How does a binder grip a surface that is greasy in one place and charged right beside it? Our target, a bacterial DUF1499 domain-containing protein, offers a loop of three consecutive phenylalanines, a nearby tryptophan and methionine, exposed backbone, and a helix bearing arginines and lysine. Our binder is a nanobody. All structures and outcomes here are computed rather than measured, so the predicted effects on binding may be mistaken.

The target: MKRMTPEEASTYLGIQHDGGLSPCPEMPNAVCSYFPKDQRHFLEPISFEGTEDSAKERLKAIAASLSGTSLVSEDGPYLHFEFQTFFFKAIDDVEFLIDEEKQMIHFRSASREGYWDMGKNSRRMKKIKDLFQSIQV

The starting nanobody: QVQLQESGGGLVQAGGSLRLSCAASAALANSNSLGWYRQAPGKERAAAAAASRGGGTIAADSVKGRFTISRDNAKNTVYLQMNSLKPEDTAVYYCAAESPDDDGYGYWGQGTQVTVSS

Co-folded model of the target and the binder:
């Protein structure tokens, strides 16, 4: 299985020209919500109620409660965090794109290097989704 | 309660072998990664090897081909077989576990000394 270099991985970050997030890499080291036909990597987006700003602040608070996180950039509805893995401190890029009109948060969580993340990106995103949805009724 | 109990450290001559064991308590039964860090004199603690519950393993380049990690999920125990030991492998070896809560935190054992004499 071909590994992506850090430079190749970085070209997928950010809001793309079509207004959405990039697809996941082919390797089993990512999850994404923007491409439901990619069943190996797909997870449902996070539903929310409220404004773009309130969703962003809640995501920032959740990320701050988790170990090894850093906010890298924020641009309108877009957030980019870096998460470090526990053992080898590899970087996973975690992106959120908030759609206030549809009340959905799209995401992409992908390892910067390697070909298999041992399920880490999936478990992390499920944890974030659970925290986002379980506290605020 | 969270516990990680290492065993198997000691003094060995260069070229020799040691096998480290680490028993993780029941509170860590659902941890997705168990493994080993080491801290050599004057150096920062760094990961040596890790094993997932699903059977995947990863090791630092400096020990690939010499160290083999294995994991017995039924016993919640991880093993590090260290062969062809070099004086540079002298370090305190810490068993470590990723939190089962998927929050990025982790736990370390007290460490076991491995000393490789020339």
């Amino acid at each position: 299985m071909k590994r992506m270099t850090p430079e190749e991985a970085s070209t997928y970050l950010g809001i793309q020209h079509d207004g959405g997030l990039s697809p996941c890499p082919e390797m089993p080291n990512a999850v994404c919500s923007y491409f439901p036909k990619d069943q190996r990597h797909f997870l449902e987006p996070i539903s929310f109620e409220g404004t773009e700003d309130s969703a962003k602040e809640r995501l920032k608070a959740i990320a701050a409660s988790l170990s090894g996180t850093s906010l890298v950039s924020e641009d309108g509805p877009y957030l980019h965090f870096e998460f470090q893995t526990f053992f080898f401190k590899a970087i996973d890029d975690v992106e959120f794109l908030i759609d206030e009109e549809k009340q959905m948060i799209h995401f992409r969580s992908a390892s910067r290097e390697g070909y298999w993340d041992m399920g880490k990106n999936s478990r992390r995103m499920k944890k974030i989704k659970d925290l986002f949805q379980s506290i605020q009724v | 309660q969270v516990q990680l109990q290492e065993s198997g450290g000691g003094l060995v001559q260069a070229g020799g072998s040691l096998r480290l064991s680490c028993a993780a308590s029941a509170a860590l039964a659902n941890s997705n990664s168990l493994g080993w860090y080491r801290q050599a004199p004057g150096k920062e603690r760094a990961a040596a090897a890790a094993a997932s519950r699903g059977g995947g393993t990863i090791a630092a380049d400096s020990v690939k081909g010499r160290f083999t990690i294995s994991r017995d999920n039924a016993k919640n125990t991880v093993y590090l077989q260290m062969n062809s030991l070099k004086p540079e492998d002298t370090a305190v070896y810490y068993c470590a576990a990723e939190s089962p809560d998927d929050d990025g935190y982790g736990y370390w054992g007290q460490g076991t000394q491995v000393t490789v004499s020339s």

Numbering runs sequentially along each chain, not by an antibody scheme. At the outset, the nanobody's framework and CDRs surround target F86, F87 and F88, while CDR3 also reaches target S67, R123 and K127. A script chooses the replacements, always making them in the incumbent, the best design so far.

We begin with S33V+D102W. In CDR1, S33 rests against target F87; in CDR3, D102 forms a salt bridge with target R123. This binder is expected to bind less avidly than the incumbent. V33 adds contact with target M118, and W102 still lies against R123, but the salt bridge is gone, a loss that may outweigh the extra packing.

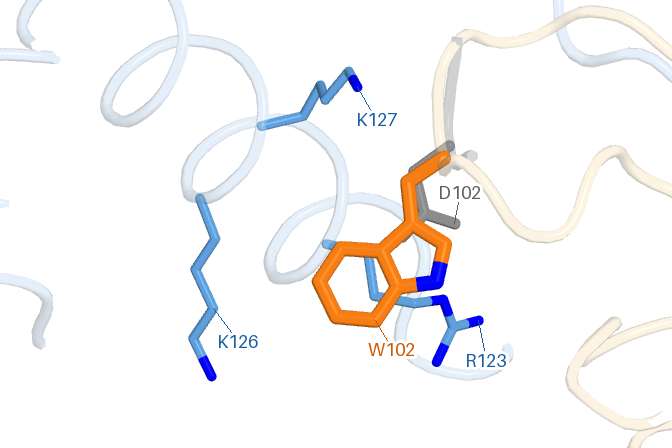
D102W beside target R123, K126 and K127, with the old side chain gray, the new one orange and target residues blue. These views use one predicted model apiece and draw its polar contacts as dashes; the text counts only contacts that most of the models share.

Next comes A59I+G106T. A59 in CDR2 grazes target F88, and G106 in CDR3 grazes target F86. The variant is predicted to show far weaker binding than the incumbent. No reliable pose emerges, so we can only suspect that branched side chains crowd these spots or distort the backbone.

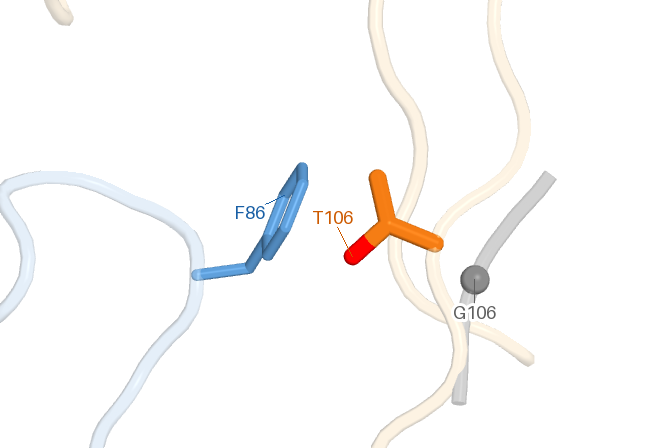
G106T beside target F86.

In A50L+A97Y+D102W, CDR2's A50 packs against target F87, A97 brushes target F86 and F87, and D102 pairs with target R123. In silico, affinity falls far below the incumbent's, and the complex cannot be placed with confidence. Enlarging two alanines may take away room that the phenylalanines need, and the acidic partner of R123 is removed too.

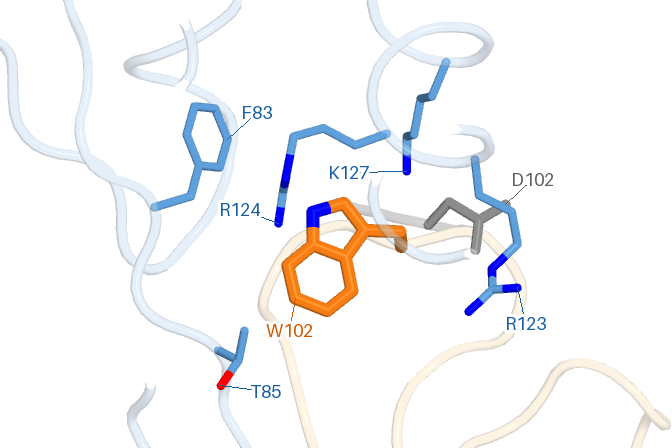
D102W with target F83, T85, R123, R124 and K127.

Now take L34K+A50W+S52I. L34 scarcely meets target F87, A50 sits against it, and S52 touches target M118. After these replacements, we expect a large loss in affinity. The binding geometry is uncertain. Position 34 usually points into a nanobody's core, where lysine would be costly, and tryptophan may be too bulky at 50.

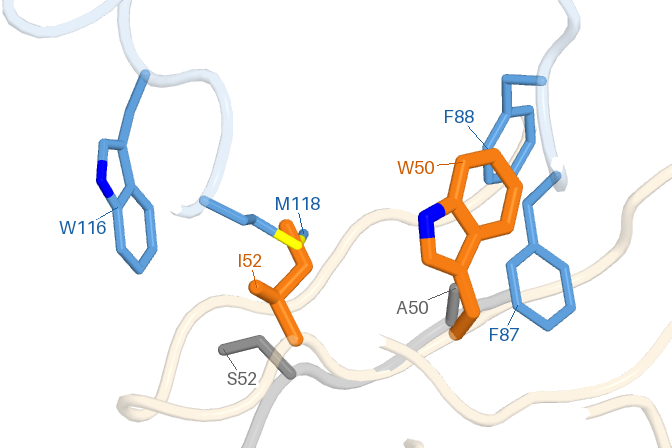
A50W and S52I overlaid on the earlier design's pose, with target F87, F88, W116 and M118.

With N32D+L34M+D102N, we change both residues touching target R123, namely N32 and D102, plus L34 near target F87. This binder is expected to bind much less avidly than the incumbent. Again there is no dependable pose. Perhaps an acid at 32 cannot substitute for the one at 102, but no replacement is tested alone.

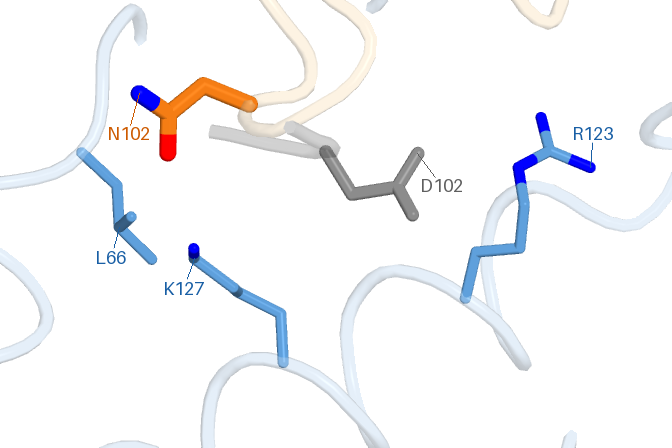
D102N overlaid on the earlier design's pose, with target L66, R123 and K127.

Consider S33L+G56Y. S33 contacts target F87, while G56 in CDR2 hardly reaches target W116 and M118. The variant is predicted to bind more strongly than the incumbent, and it takes over. L33 now spans target F87, F88 and M118, Y56 lies against W116 and M118, and the binder's A50 picks up F88. Both new side chains plausibly cover hydrophobic surface that serine and glycine left open, and neither can be singled out for credit.

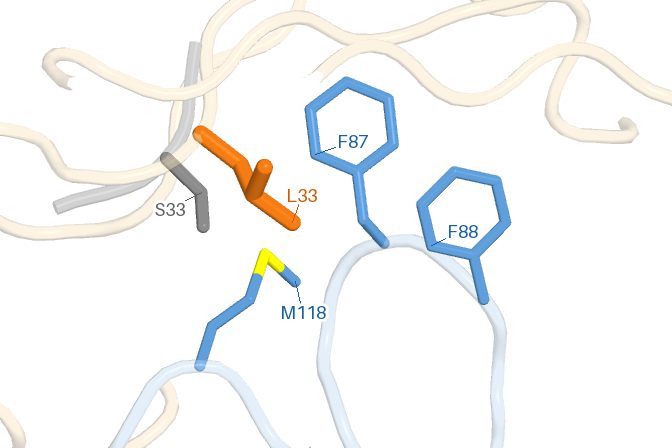
S33L among target F87, F88 and M118.

From this incumbent we make G35D+Y56T+G104D. G35 skims target F87, Y56 covers target W116 and M118, and G104 in CDR3 skims target S67 and F86. In silico, affinity drops steeply, with no trustworthy pose. Putting charges beside phenylalanines while removing an aromatic ring is a plausible cause.

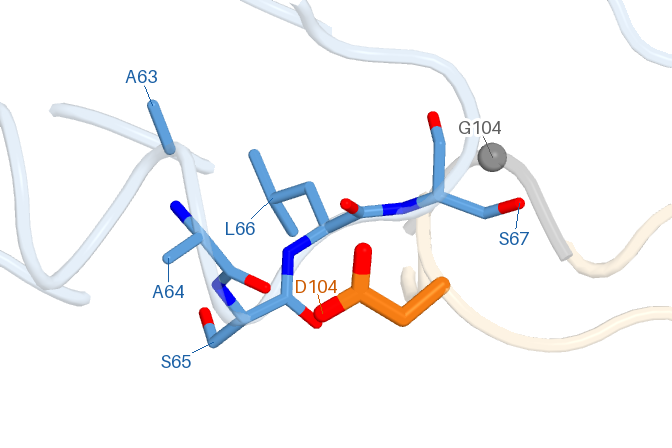
G104D overlaid on the earlier design's pose, with target A63, A64, S65, L66 and S67.

The next design is L33S+A50F+D103L. L33 and A50 both touch target F87 and F88, L33 also touches M118, and D103 makes a backbone hydrogen bond with target S67. After these replacements, a large loss in affinity is predicted. S33 retains only F87. Yet F50 reaches all three hydrophobic residues, and L103 keeps the backbone bond while adding target L66 and K127, although the binder's Y105 loses L66. Contacts alone hardly explain this result; strain at 50 or the missing acid may contribute.

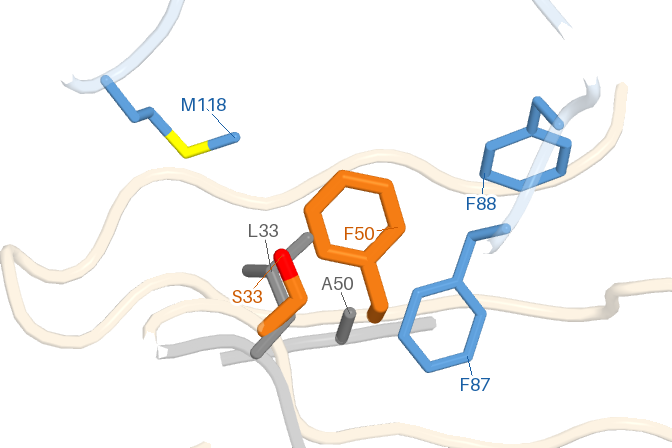
A50F and L33S with target F87, F88 and M118.

We turn to G104K+Y105H. G104 lightly touches target S67 and F86; Y105 packs against target L66 and S67 and hydrogen-bonds to the backbone of S65. This binder is expected to bind far less avidly than the incumbent. Its pose is unresolved. Lysine may be unwelcome so near a basic helix, and histidine cannot match tyrosine's reach.

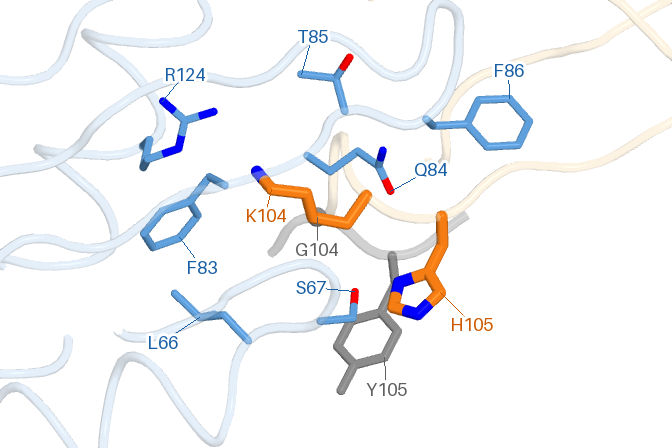
G104K and Y105H with target L66, S67, F83, Q84, T85, F86 and R124.

D101W+D103E+G104T changes the same loop. D101 has a backbone hydrogen bond to target K127, D103 has one to target S67, and G104 makes only glancing contact. The variant is predicted to show stronger binding, and it becomes the incumbent.

The loop's contacts rearrange. E103 forms a salt bridge with target R124 and a backbone bond with target F86. T104 hydrogen-bonds to the backbone of target S67 and G68 and packs against G68 and Q84. The binder's D102 leaves R123 for target L66 and S67, its L33 loses M118, and W101 only grazes K127. The new polar network probably more than repays the lost salt bridge.

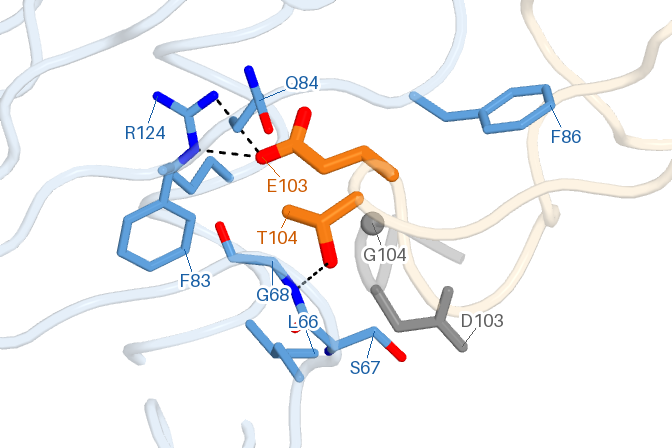
G104T and D103E with target L66, S67, G68, F83, Q84, F86 and R124.

Then comes L34M+S99D. L34 is only marginally near target F87, and S99 in CDR3 has no lasting target contact. In silico, affinity improves over the incumbent, and both replacements are carried forward. Neither gains a contact itself. Instead, the binder's W101 settles against target K127 and L131 and its N32 against R123, while its A47 loses F87. The effect looks indirect, perhaps through loop positioning. L34M also appeared in an earlier losing design, so its companions or background evidently matter.

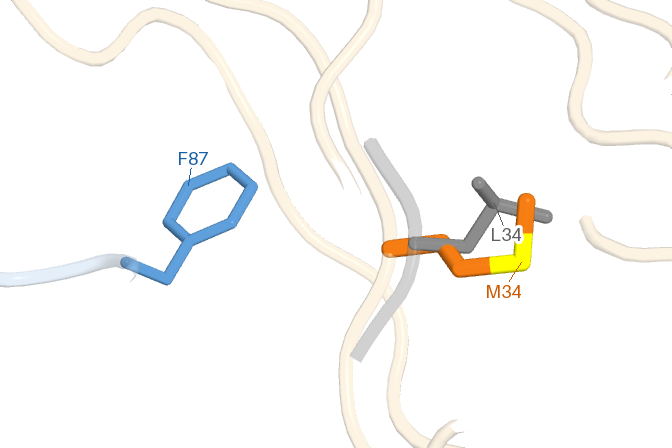
L34M near target F87.

In Y56K+E103V, Y56 starts against target W116 and M118, and E103 now bridges both target R124 and K127. After these replacements, we expect affinity to fall far below the incumbent's. No convincing pose is found. Giving up aromatic packing and two salt bridges together may undermine both ends of the interface.

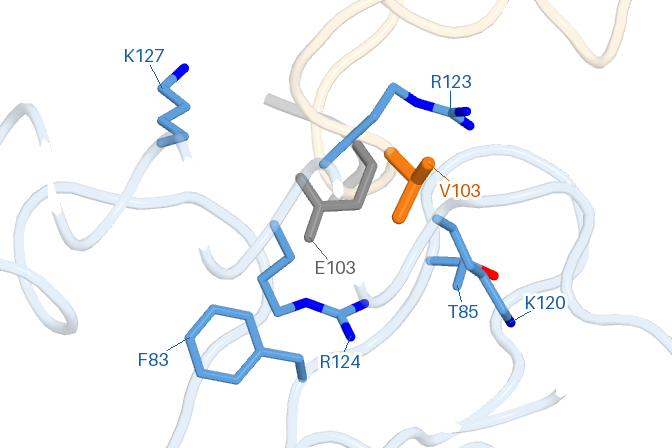
E103V with target F83, T85, K120, R123, R124 and K127.

Now G35L+Y56H+A96G. G35 brushes target F87, Y56 covers target W116 and M118, and A96 supports target F86 and F87. This binder is expected to bind less avidly than the incumbent. L35 reaches F87 and F88, but H56 keeps only W116, and G96 barely meets F87. The binder's L33 and A50 lose F87 and its A47 loses F88, though its W108 gains F87. Leucine may be displacing the phenylalanines from their seat.

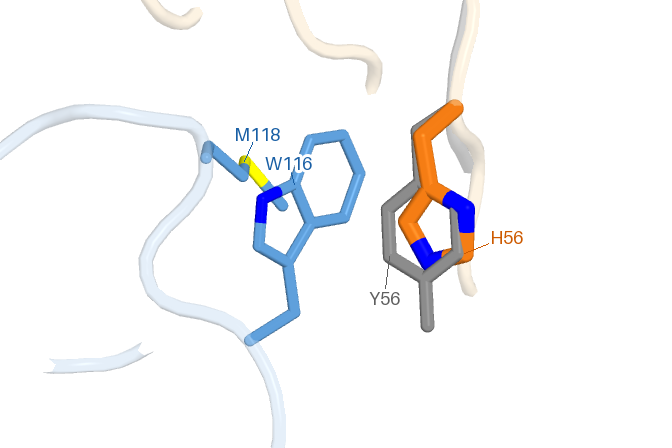
Y56H beside target W116 and M118.

With A50V+E103K, we replace the alanine against target F87 and F88 and the glutamate paired with target R124 and K127. The variant is predicted to show much weaker binding than the incumbent. The model offers no secure pose. Charge reversal should turn attraction into repulsion, and valine may crowd the rings.

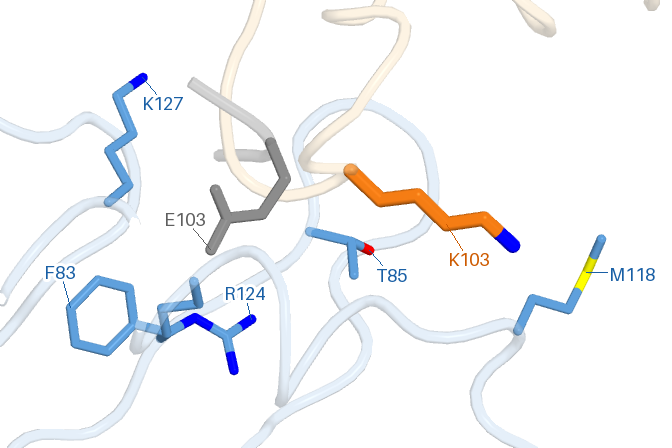
E103K with target F83, T85, M118, R124 and K127.

Y105Q+Y107V exchanges two CDR3 tyrosines, Y105 resting on target S67 and Y107 just brushing target F86. In silico, affinity declines relative to the incumbent. Q105 keeps its contact with S67 and adds a hydrogen bond, V107 stays peripheral, and the binder's E103 loses its packing against target R124. The rings may help shape the loop, though the contacts say little.

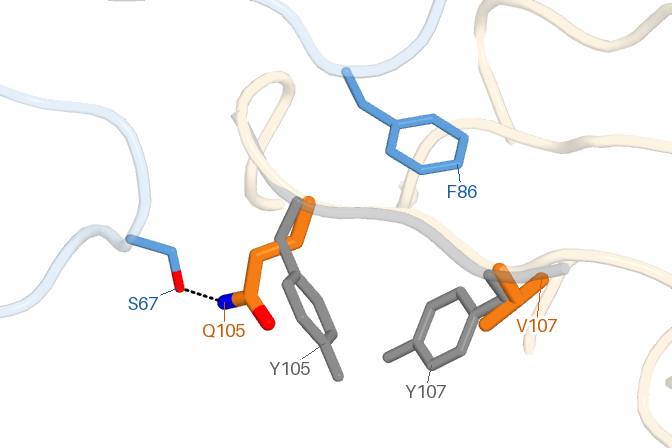
Y105Q and Y107V with target S67 and F86.

Next is W101V+Y107W. W101 lies against target L66, K127 and L131, with a backbone bond to K127, while Y107 skims target F86. After these replacements, the predicted loss in affinity is large. V101 holds no stable contact, and W107 adds none. The binder's E103 trades its bridges to target R124 and K127 for one to R123. Tryptophan at 101 therefore seems to anchor the loop as well as cover surface.

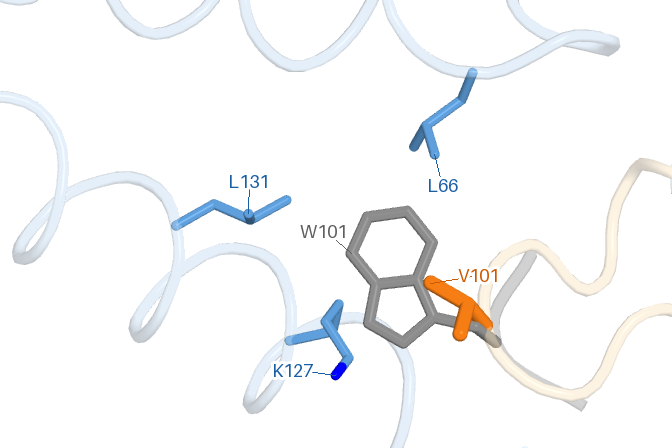
W101V with target L66, K127 and L131.

In Y56Q+T104S, Y56 begins on target W116 and M118; T104 bonds to the backbone of target S67 and G68 and packs against G68, F83 and Q84. This binder is expected to bind far less avidly than the incumbent. Q56 loses M118. S104 bonds to the backbone of S67 and Q84 but packs only against S67. The binder's E103 also loses target K127 and approaches the like-charged target D92. Threonine's methyl group may help hold the loop in register, though the lost tyrosine could matter as much.

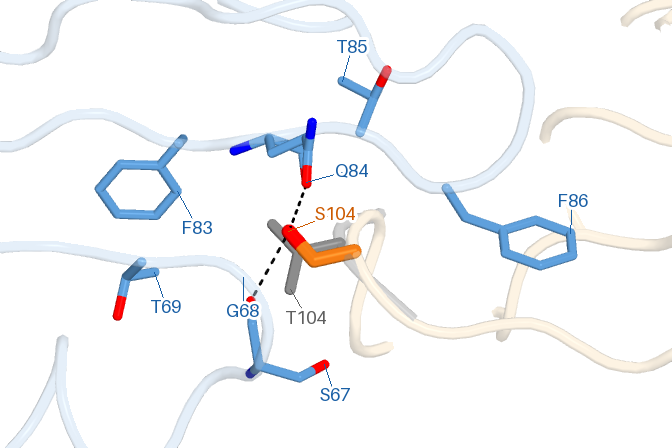
T104S with target S67, G68, T69, F83, Q84, T85 and F86.

We come to E98F+T104L. E98 in CDR3 only grazes target F86, while T104 nestles between target G68, F83 and Q84. The variant is predicted to bind much more weakly than the incumbent. We get no credible pose. Leucine lacks threonine's hydroxyl, and either larger side chain could disturb the loop.

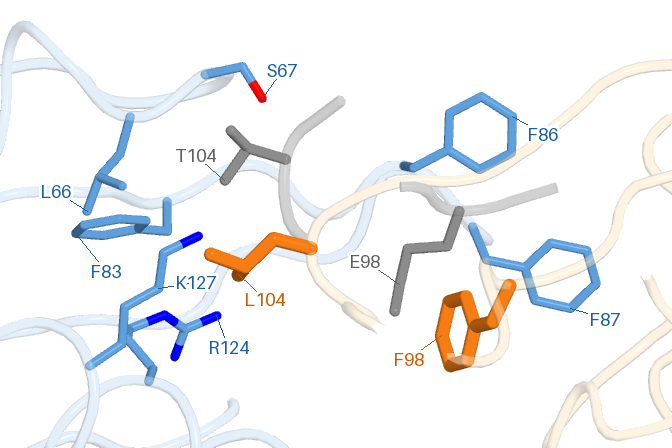
T104L and E98F with target L66, S67, F83, F86, F87, R124 and K127.

The best design overall is thus S33L+L34M+G56Y+S99D+D101W+D103E+G104T, which has a confidently modelled interface and is predicted to bind far better than the start.

Its sequence: QVQLQESGGGLVQAGGSLRLSCAASAALANSNLMGWYRQAPGKERAAAAAASRGGYTIAADSVKGRFTISRDNAKNTVYLQMNSLKPEDTAVYYCAAEDPWDETYGYWGQGTQVTVSS

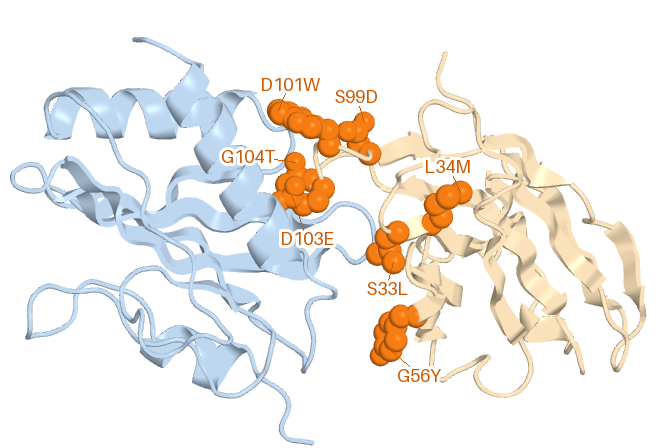
The whole final complex, with the target pale blue, the binder pale orange and side chains that differ from the start as orange spheres.

So what does this target want? Replacements always came in groups, so preferences at single positions remain inferences. The predictions favor a roomy hydrophobic cradle for target F86, F87 and F88: small binder residues at 35, 47, 50 and 96, bordered by L33, Y37, I58 and W108, with Y37 also bonding to the target's backbone. They favor tyrosine at 56 to cover target W116 and M118.

In CDR3, they favor tryptophan at 101 against target L66, K127 and L131, glutamate at 103 for target R124 and K127, and threonine at 104, combining backbone hydrogen bonds with compact packing. D102 and Y105 complete the contact around target S67, while M34 and D99 may help indirectly.

The predictions argue against enlarging position 50, filling 35, giving up the tyrosine at 56, shrinking 101, or putting positive charge at 103 or 104. Added bulk seems to pay where it covers open target surface and leaves the phenylalanines their room.